# A minibinder against a beta-ketoacyl synthase domain, substitution by substitution

Let's begin with a methionine near the start of a target helix, where all three helices of our 73-residue minibinder make contact. It belongs to a beta-ketoacyl-[acyl-carrier-protein] synthase III N-terminal domain-containing protein from Actinomycetes. Every structure and binding change we discuss is computed, not measured.

Here is the target: MTNAAYLHSIGWAHGERRSFLDELGADSSIRTRTAQEGIEHYYQAHCAPWQLAQRAAAVSMDRAGLTAQDLDLILYSTESTDLRTDISKDPNRFAESIGATVTPCFAVTGNVCANFGAALAVARNAVRLGEHRTVLIVTTDIWDERPRLVDAGTCLMSDAAAAAIVSLDVSGTGWRIGRITPAVDHGMHAVDPGVDTMHMVRGTVAGVQRAFRGFFTDASAADYDHLVCGNLGDTVIQMFARVGGFEKTPVLRQTAANGHCLAADVLVNLDTFSSDMADGARVMAVSSGHNYWTCIDLTVVREAVA

And here is the starting binder: NKEYKKLEKLYLKAKKIAEEGGKMEKLQVLTMEHFYFLMDKFMENMDEINDKKKDEIFKKGIKYLKELVKELE

Co-folded model of the target and the binder:
């Protein structure tokens, strides 16, 4: 016997808004192609990733009407690297910062931009099995001082954190969490787009194909009303739609407005577009990164207004 | 396998030319253009992808990369 698990009460925080196109010279060849891909803005944060996460969690918990004492598990998802990151201490710092001093908290990492899908699977299962009633997920990533336009110009890396509640009950608008199916190609971690462009393309297309084929065993894109992706360049977004059979479904993302906020993208896009989703609507969310592609089945649930 | 070695060799040549000539922005453009060319070819042929079609795409990819490297020079 298992419970239903619901995703709801999304909050997020981000760095200072920057125009990448304005930072490029008017004569830059990169500017033209970047603009054609729908890439414009990114966020730049100067704090530690756990501090950005605290801001996102505060919004999420306030929307849910929850205090730290209501949380019985915290999943802290990050791929931020060394400068202001300490993976052994930052989950503790985060938990303390939100007043959850005795709530179990552990890191979810290793899936890069697809970390959200991994964290959601853990949270969903914990709630379904009755191990935990109320789980906080937070994703937080700061790209730091590295060049922001990466992966052959398909991603403009952007600093943000997003948080959400996974629980037995929904607050306001939320999503009942269905099947979560990851596809992975560990070999992709070693692919360098500056040298192995063909391998990057083949690996990405194959990974997305495997993700959708593994997911659509007895369902199809026709069963879904919405497709939510990360904030990637238009060419990659169109490939996701084509491979998945979503050619007639608008892809929901905010690439121009927000840049690629790594694992936070899917949560932020769900929040932003939630008012456009009817009660009972089926949503396919793709939590994807360089070597992981996770399909997430969601059904919109709207709390009845009294 | 052999086609991957050709591609790697061409990219390393382009990188060396760009580094020696101070053309790293042009190298980034080259990488972007090659990626998107390949992506388009895979999408055009997605329903028929087999080993023969992959080889054809590889050959077109190498040919286009040679043209891009010439422009970098």
């Amino acid at each position: 016997m298992t419970n239903a698990a619901y995703l709801h009460s999304i909050g997020w925080a981000h760095g200072e808004r920057r125009s990448f196109l304005d930072e490029l010279g008017a004569d830059s060849s990169i500017r033209t192609r970047t603009a054609q891909e729908g890439i414009e803005h990114y966020y730049q944060a100067h704090c530690a990733p756990w501090q950005l996460a605290q801001r996102a969690a505060a919004v999420s918990m306030d929307r849910a009407g929850l205090t730290a004492q209501d949380l019985d598990l915290i999943l802290y998802s990050t791929e931020s690297t060394d400068l202001r990151t300490d993976i052994s201490k930052d989950p503790n710092r985060f938990a303390e910062s939100i007043g959850a001093t005795v709530t179990p908290c552990f890191a979810v990492t290793g899936n890069v931009c697809a970390n959200f899908g991994a964290a959601l699977a853990v949270a969903r299962n914990a709630v379904r099995l009755g191990e935990h009633r109320t789980v906080l997920i937070v994703t937080t990533d700061i790209w730091d001082e590295r060049p922001r336009l990466v992966d052959a110009g398909t991603c403009l890396m952007s600093d943000a954190a997003a948080a959400a509640i996974v629980s037995l009950d929904v607050s306001g608008t939320g999503w009942r969490i269905g099947r979560i199916t990851p596809a992975v190609d560990h070999g992709m971690h070693a692919v360098d787009p500056g040298v192995d462009t063909m391998h990057m393309v083949r690996g990405t297309v194959a990974g997305v194909q495997r993700a959708f084929r593994g997911f659509f065993t007895d369902a199809s894109a026709a069963d879904y009303d919405h497709l939510v992706c990360g904030n990637l360049g238009d060419t990659v977004i169109q490939m996701f739609a084509r491979v998945g059979g979503f050619e007639k479904t608008p892809v929901l993302r905010q690439t121009a407005a927000n840049g690629h906020c790594l694992a936070a993208d899917v949560l932020v896009n769900l929040d932003t577009f939630s008012s456009d989703m009817a009660d009972g609507a089926r949503v396919m969310a793709v939590s994807s990164g360089h070597n992981y592609w996770t399909c997430i089945d969601l059904t919109v649930v709207r709390e009845a207004v009294a | 396998n052999k086609e991957y070695k050709k591609l790697e060799k061409l990219y390393l040549k382009a990188k060396k030319i760009a580094e020696e000539g101070g053309k790293m922005e042009k190298l980034q453009v080259l990488t972007m253009e090659h990626f998107y060319f390949l992506m388009d070819k895979f999408m055009e042929n997605m329903d028929e992808i087999n080993d023969k079609k992959k080889d054809e795409i590889f050959k077109k990819g190498i040919k286009y990369l040679k043209e891009l490297v010439k422009e970098l020079e």

Each variant is built on the best design so far, the incumbent, and only an improvement is carried forward.

## I57V

The binder bearing I57V is predicted to stick far worse than the starting design. Ile57, on the binder's third helix, only grazes the target's Met198, yet with valine the binder cannot be placed confidently. So slight a contact doesn't explain this; perhaps isoleucine supports the binder's own fold.

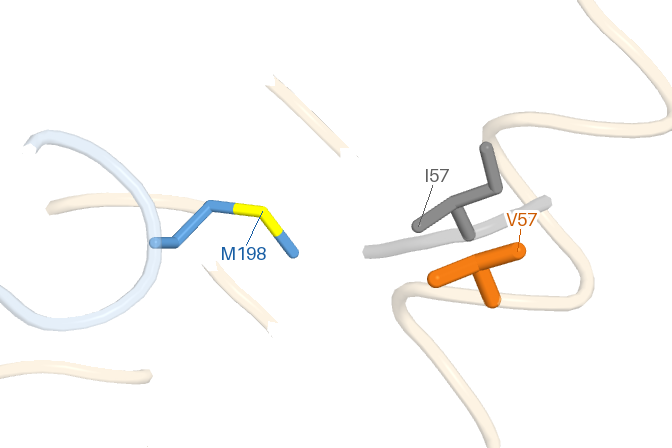
I57V laid onto the earlier design's pose beside Met198, with the old side chain gray, the new one orange and the target blue. Each close-up shows one of several predicted models, with close polar atoms joined by dashes; the text counts only contacts that most of the models share.

## F35R

After F35R, we expect looser binding. Phe35, on the second helix, lies against the target's Ala152, Thr154, Thr197, Met200, Val201 and Val236. Arginine adds a hydrogen bond to the target backbone at Asp151 but loses both valines. This largely nonpolar patch probably suits a ring better than a charge.

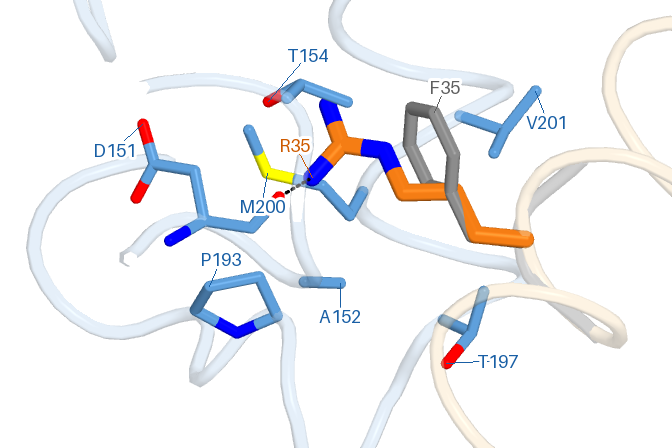
F35R among target residues Asp151, Ala152, Thr154, Thr197, Met200 and Val201.

## T31Y

With T31Y, modelled engagement falls below the incumbent's. Thr31, a turn earlier on that helix, rests against the target's Ala152. The tyrosine variant has no reliable placement, so we can only suspect that the ring is too bulky.

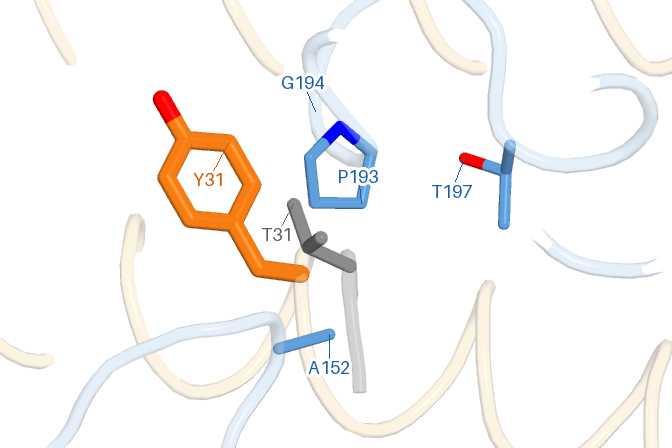
T31Y with target residues Ala152, Pro193, Gly194 and Thr197.

## E25F

Now take E25F: the prediction is reduced binding. Glu25, also on the second helix, hydrogen-bonds to the target's Ser28 and the backbone of Ser29 while touching Ile30. Phenylalanine keeps Ile30 and reaches the target's Leu24, but its ring cannot make those bonds. The added nonpolar contact apparently doesn't repay them.

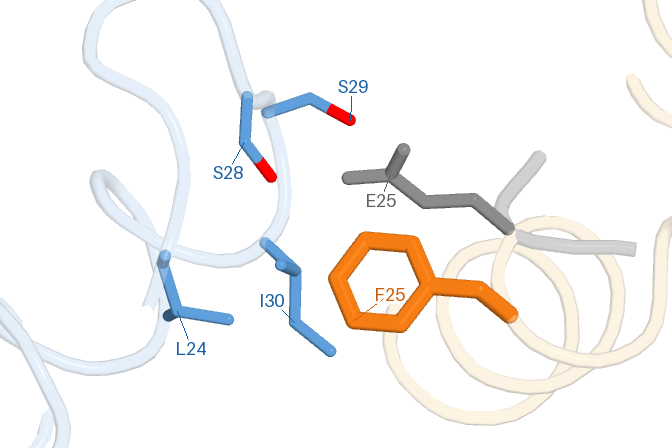
E25F with target residues Leu24, Ser28, Ser29 and Ile30.

## M46R

The binder bearing M46R is predicted to hold on less well than the incumbent. Met46, in a binder loop, leans on the target's Val243. With arginine, the arrangement of the complex becomes uncertain. A positive charge may be unwelcome beside that valine and the neighbouring Arg242.

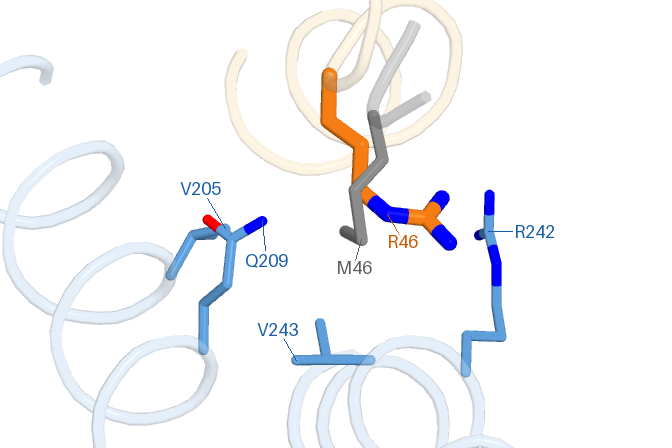
M46R with target residues Val205, Gln209, Arg242 and Val243.

## E8K

After E8K, the binder is expected to bind more loosely. Glu8, on the first helix, just brushes the target's Val195. You might think lysine would suit the target's nearby Asp196, but no trustworthy placement emerges, and the contacts offer no explanation.

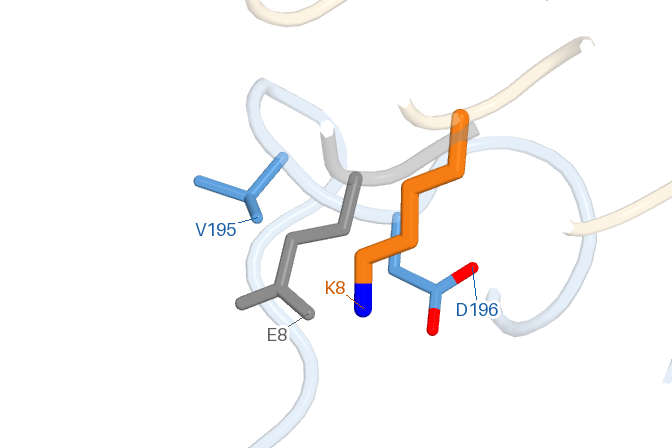
E8K beside target residues Val195 and Asp196.

## Y4E

The computed effect of Y4E is weaker engagement. Tyr4, early in the first helix, touches the target's His199 and hydrogen-bonds to Arg202. Glutamate forms a salt bridge with that arginine but gives up His199. The binder's Tyr11 and Phe58 also lose packing against Thr197 and Arg202, respectively. In this setting, the losses seem to outweigh the bridge.

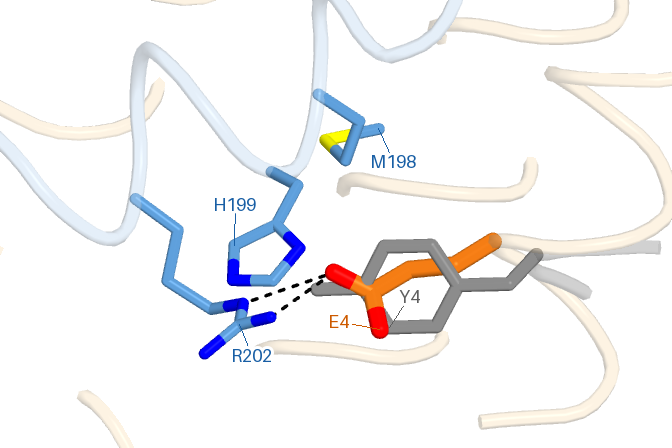
Y4E with target residues Met198, His199 and Arg202.

## E33K

Consider E33K: the prediction is enhanced binding, so this variant replaces the starting design as incumbent. Glu33, on the second helix, forms a salt bridge with the target's Arg33, whereas lysine has no lasting partner. Locally, nothing explains the gain.

Farther away, the binder's Tyr11 picks up the target's Asp196 and a hydrogen bond to the Thr197 backbone. Its Tyr4 shifts packing from His199 to Arg202, and its Glu25 loses the bond to Ser28. The binder may simply settle differently.

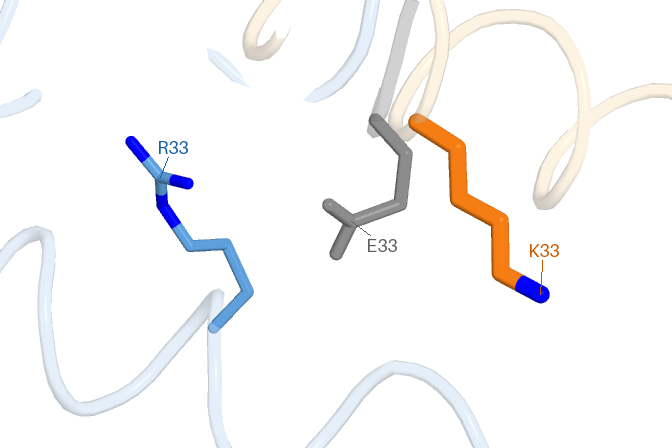
E33K beside the target's Arg33.

## K54W

The binder bearing K54W is predicted to stick better than the incumbent, and we carry it forward. Lys54, on the third helix, makes no persistent contact with the target. Tryptophan reaches the target's Val201, Arg202 and Val205. Its broad ring plausibly covers the valines and the arginine's hydrocarbon stem. Meanwhile, the binder's Tyr4 leaves Arg202 for Met198 and His199.

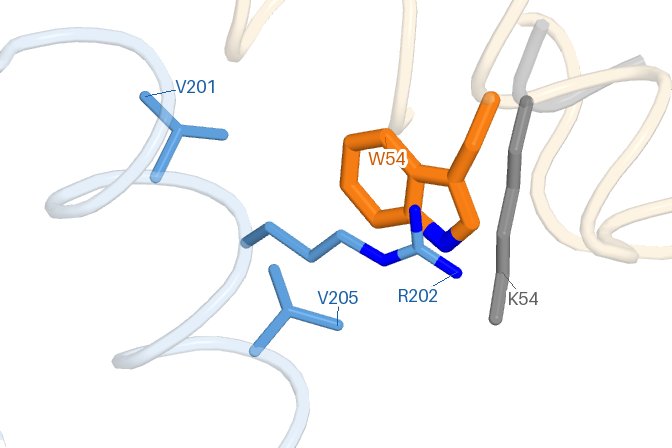
K54W with target residues Val201, Arg202 and Val205.

## W54Y

After W54Y, we expect a looser complex. Tyrosine still lies against the target's Arg202 but loses Val201 and Val205, and a salt bridge gained between the binder's Asp47 and the target's Arg242 doesn't compensate. Being aromatic seems insufficient here without tryptophan's reach.

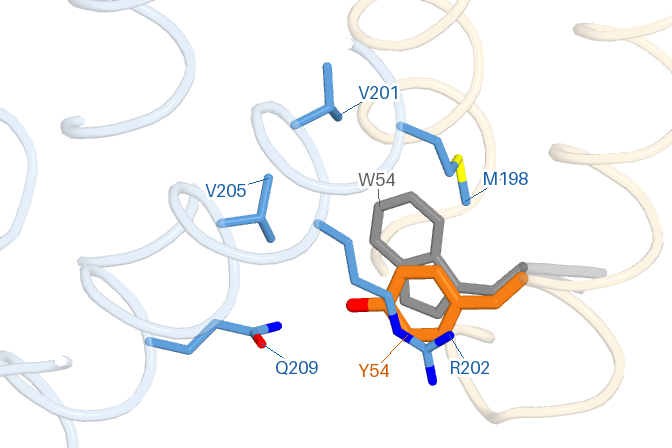
W54Y with target residues Met198, Val201, Arg202, Val205 and Gln209.

## L38W

L38W lowers modelled engagement relative to the incumbent. Leu38, on the second helix, nestles against the target's Thr197, Met198 and Val201. Tryptophan keeps these and even hydrogen-bonds to Thr197. But look at the rest of the binder: Thr31 loses Ala152, Phe35 loses Val236, and Trp54 loses Val201. The larger ring probably crowds a well-filled space.

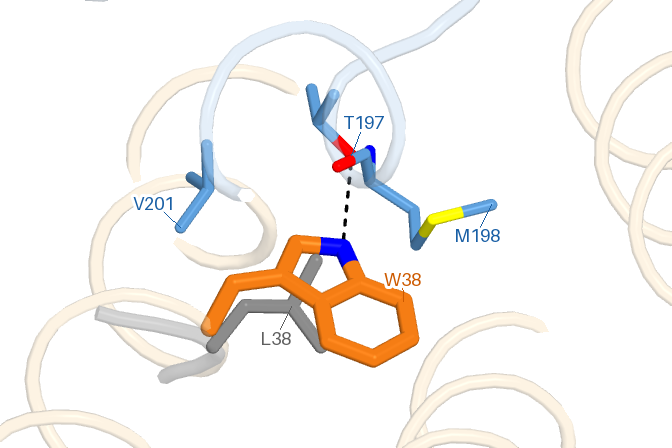
L38W with target residues Thr197, Met198 and Val201.

## W54D

Turn to W54D, where the prediction is greatly reduced binding. Aspartate makes a salt bridge with the target's Arg202 but surrenders all of tryptophan's packing. The binder's Phe42 also shifts from Val205, Met239 and Val243 toward Val201 and Arg202. Covering this surface appears to matter much more than pairing its charge.

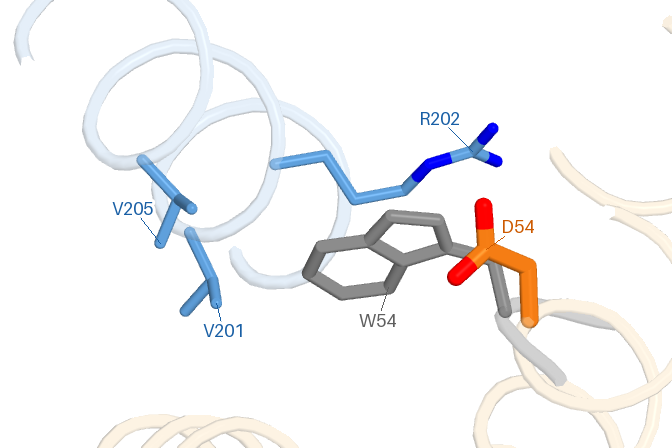
W54D with target residues Val201, Arg202 and Val205.

## Y4E, alongside Lys33 and Trp54

The binder bearing Y4E is now predicted to stick about as well as the incumbent, which stays in place. Tyr4 touches the target's Met198 and His199, while glutamate finds no regular partner. Why was this substitution costly before? One possibility is that Tyr4 matters less once Trp54 has taken over at Arg202.

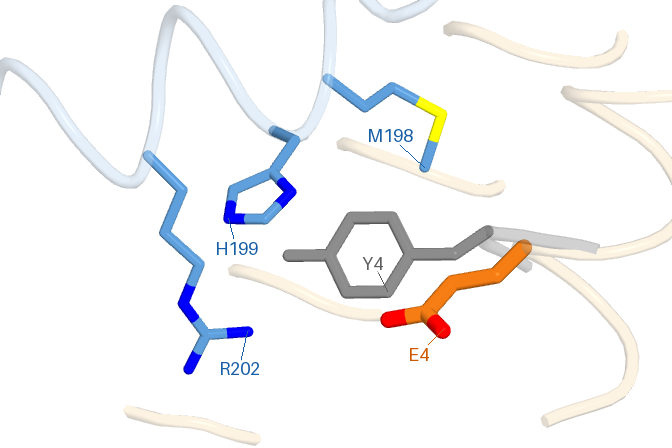
Y4E beside target residues Met198, His199 and Arg202.

## Y11Q

After Y11Q, binding is expected to stay much as before, so we keep tyrosine. Tyr11, on the first helix, rests on the target's Val195. Glutamine preserves that contact and hydrogen-bonds to the Val195 backbone and to Thr197, while the binder's Ile62 loses Met198. The new bonds may merely offset the cost of taking polar groups out of water.

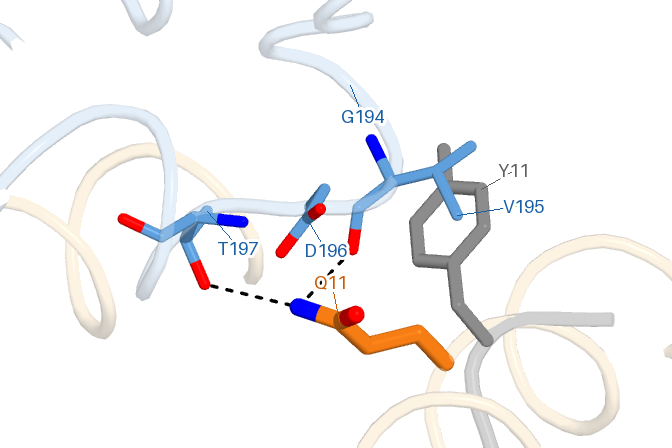
Y11Q with target residues Gly194, Val195, Asp196 and Thr197.

## L7D

With L7D, computed engagement improves, giving us a new incumbent. Leu7, on the first helix, touches the target's Asp196 and Met198. Aspartate stays against Met198 and hydrogen-bonds to the backbone of Thr197 and Met198. Those residues begin a target helix, where backbone NH groups typically lack partners. A short, negative side chain is well suited to capping such an end, which likely explains the gain.

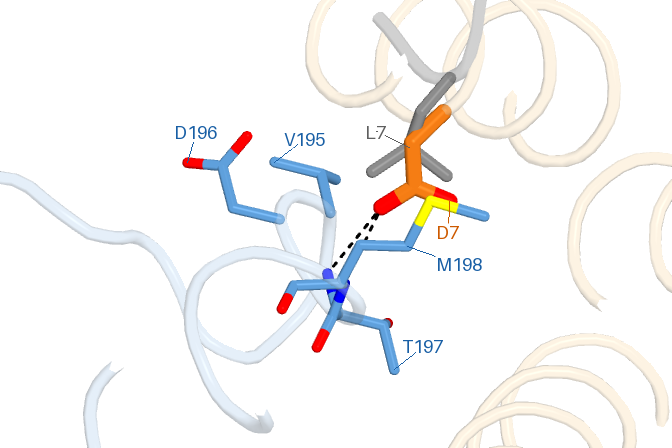
L7D with target residues Val195, Asp196, Thr197 and Met198.

## E8R

Now look at E8R: the prediction is enhanced binding, and we keep it. In the incumbent, Glu8 sits close to the like charge of the target's Asp196. Arginine replaces that presumed repulsion with a salt bridge and also lies along Val195.

Remember, though, that lysine fared worse here, so positive charge alone is not the explanation. Arginine's longer reach and forked tip may matter, or the intervening substitutions may have changed the setting. These variants cannot separate the two.

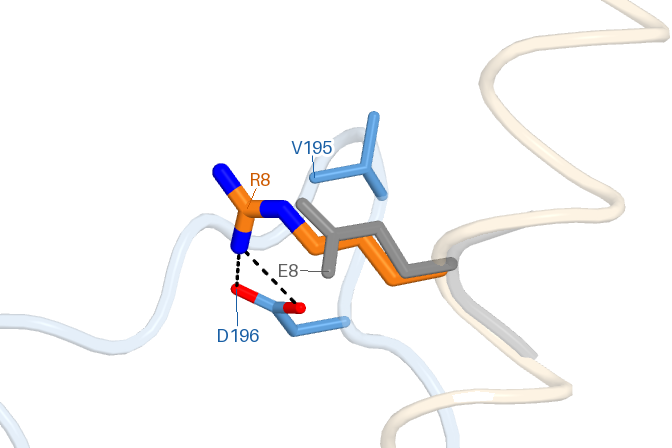
E8R beside target residues Val195 and Asp196.

## E33K, K54W, L7D and E8R together

The best design overall carries these four substitutions. It is predicted to bind far better than the start, and its interface is modelled with confidence.

Here is its sequence: NKEYKKDRKLYLKAKKIAEEGGKMEKLQVLTMKHFYFLMDKFMENMDEINDKKWDEIFKKGIKYLKELVKELE

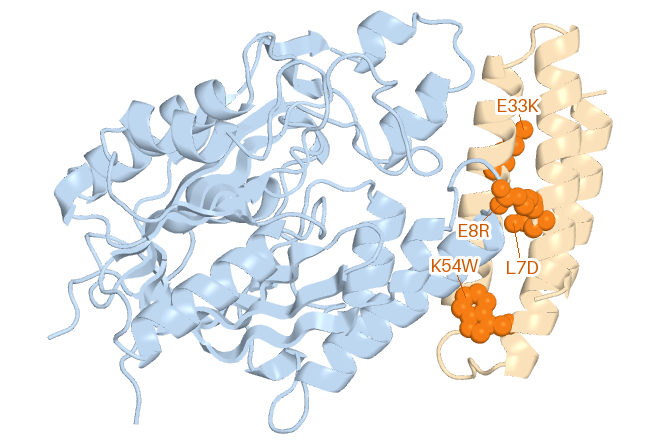
The final complex, with the target pale blue, the binder pale orange and the side chains changed by L7D, E8R, E33K and K54W as orange spheres.

So what does this target want? The predictions favor a largely nonpolar face on the binder's second helix, with phenylalanine at 35 and a medium-sized leucine at 38 over the target's Thr197 and Val201. Met32, Tyr36, Met39, Phe42 and Met43 extend that binder face, although no variant tests them. Around it, they favor a hydrogen-bonding glutamate at 25, a small threonine at 31 and a nonpolar methionine at 46.

On the flanking helices, they favor a broad tryptophan at 54 across the target's Val201, Arg202 and Val205, an aspartate at 7 to meet the start of that target helix, and an arginine at 8 opposite Asp196. Positions 4 and 11 look more forgiving, though position 4 depends on context. Lysine at 33 and isoleucine at 57 are preferred for reasons the contacts leave open.

The predictions argue against extra bulk at 31 and 38, a smaller ring at 54, and charges at 35, 46 and 54. Above all, they caution against adding a salt bridge or hydrogen bond at the price of the central nonpolar packing.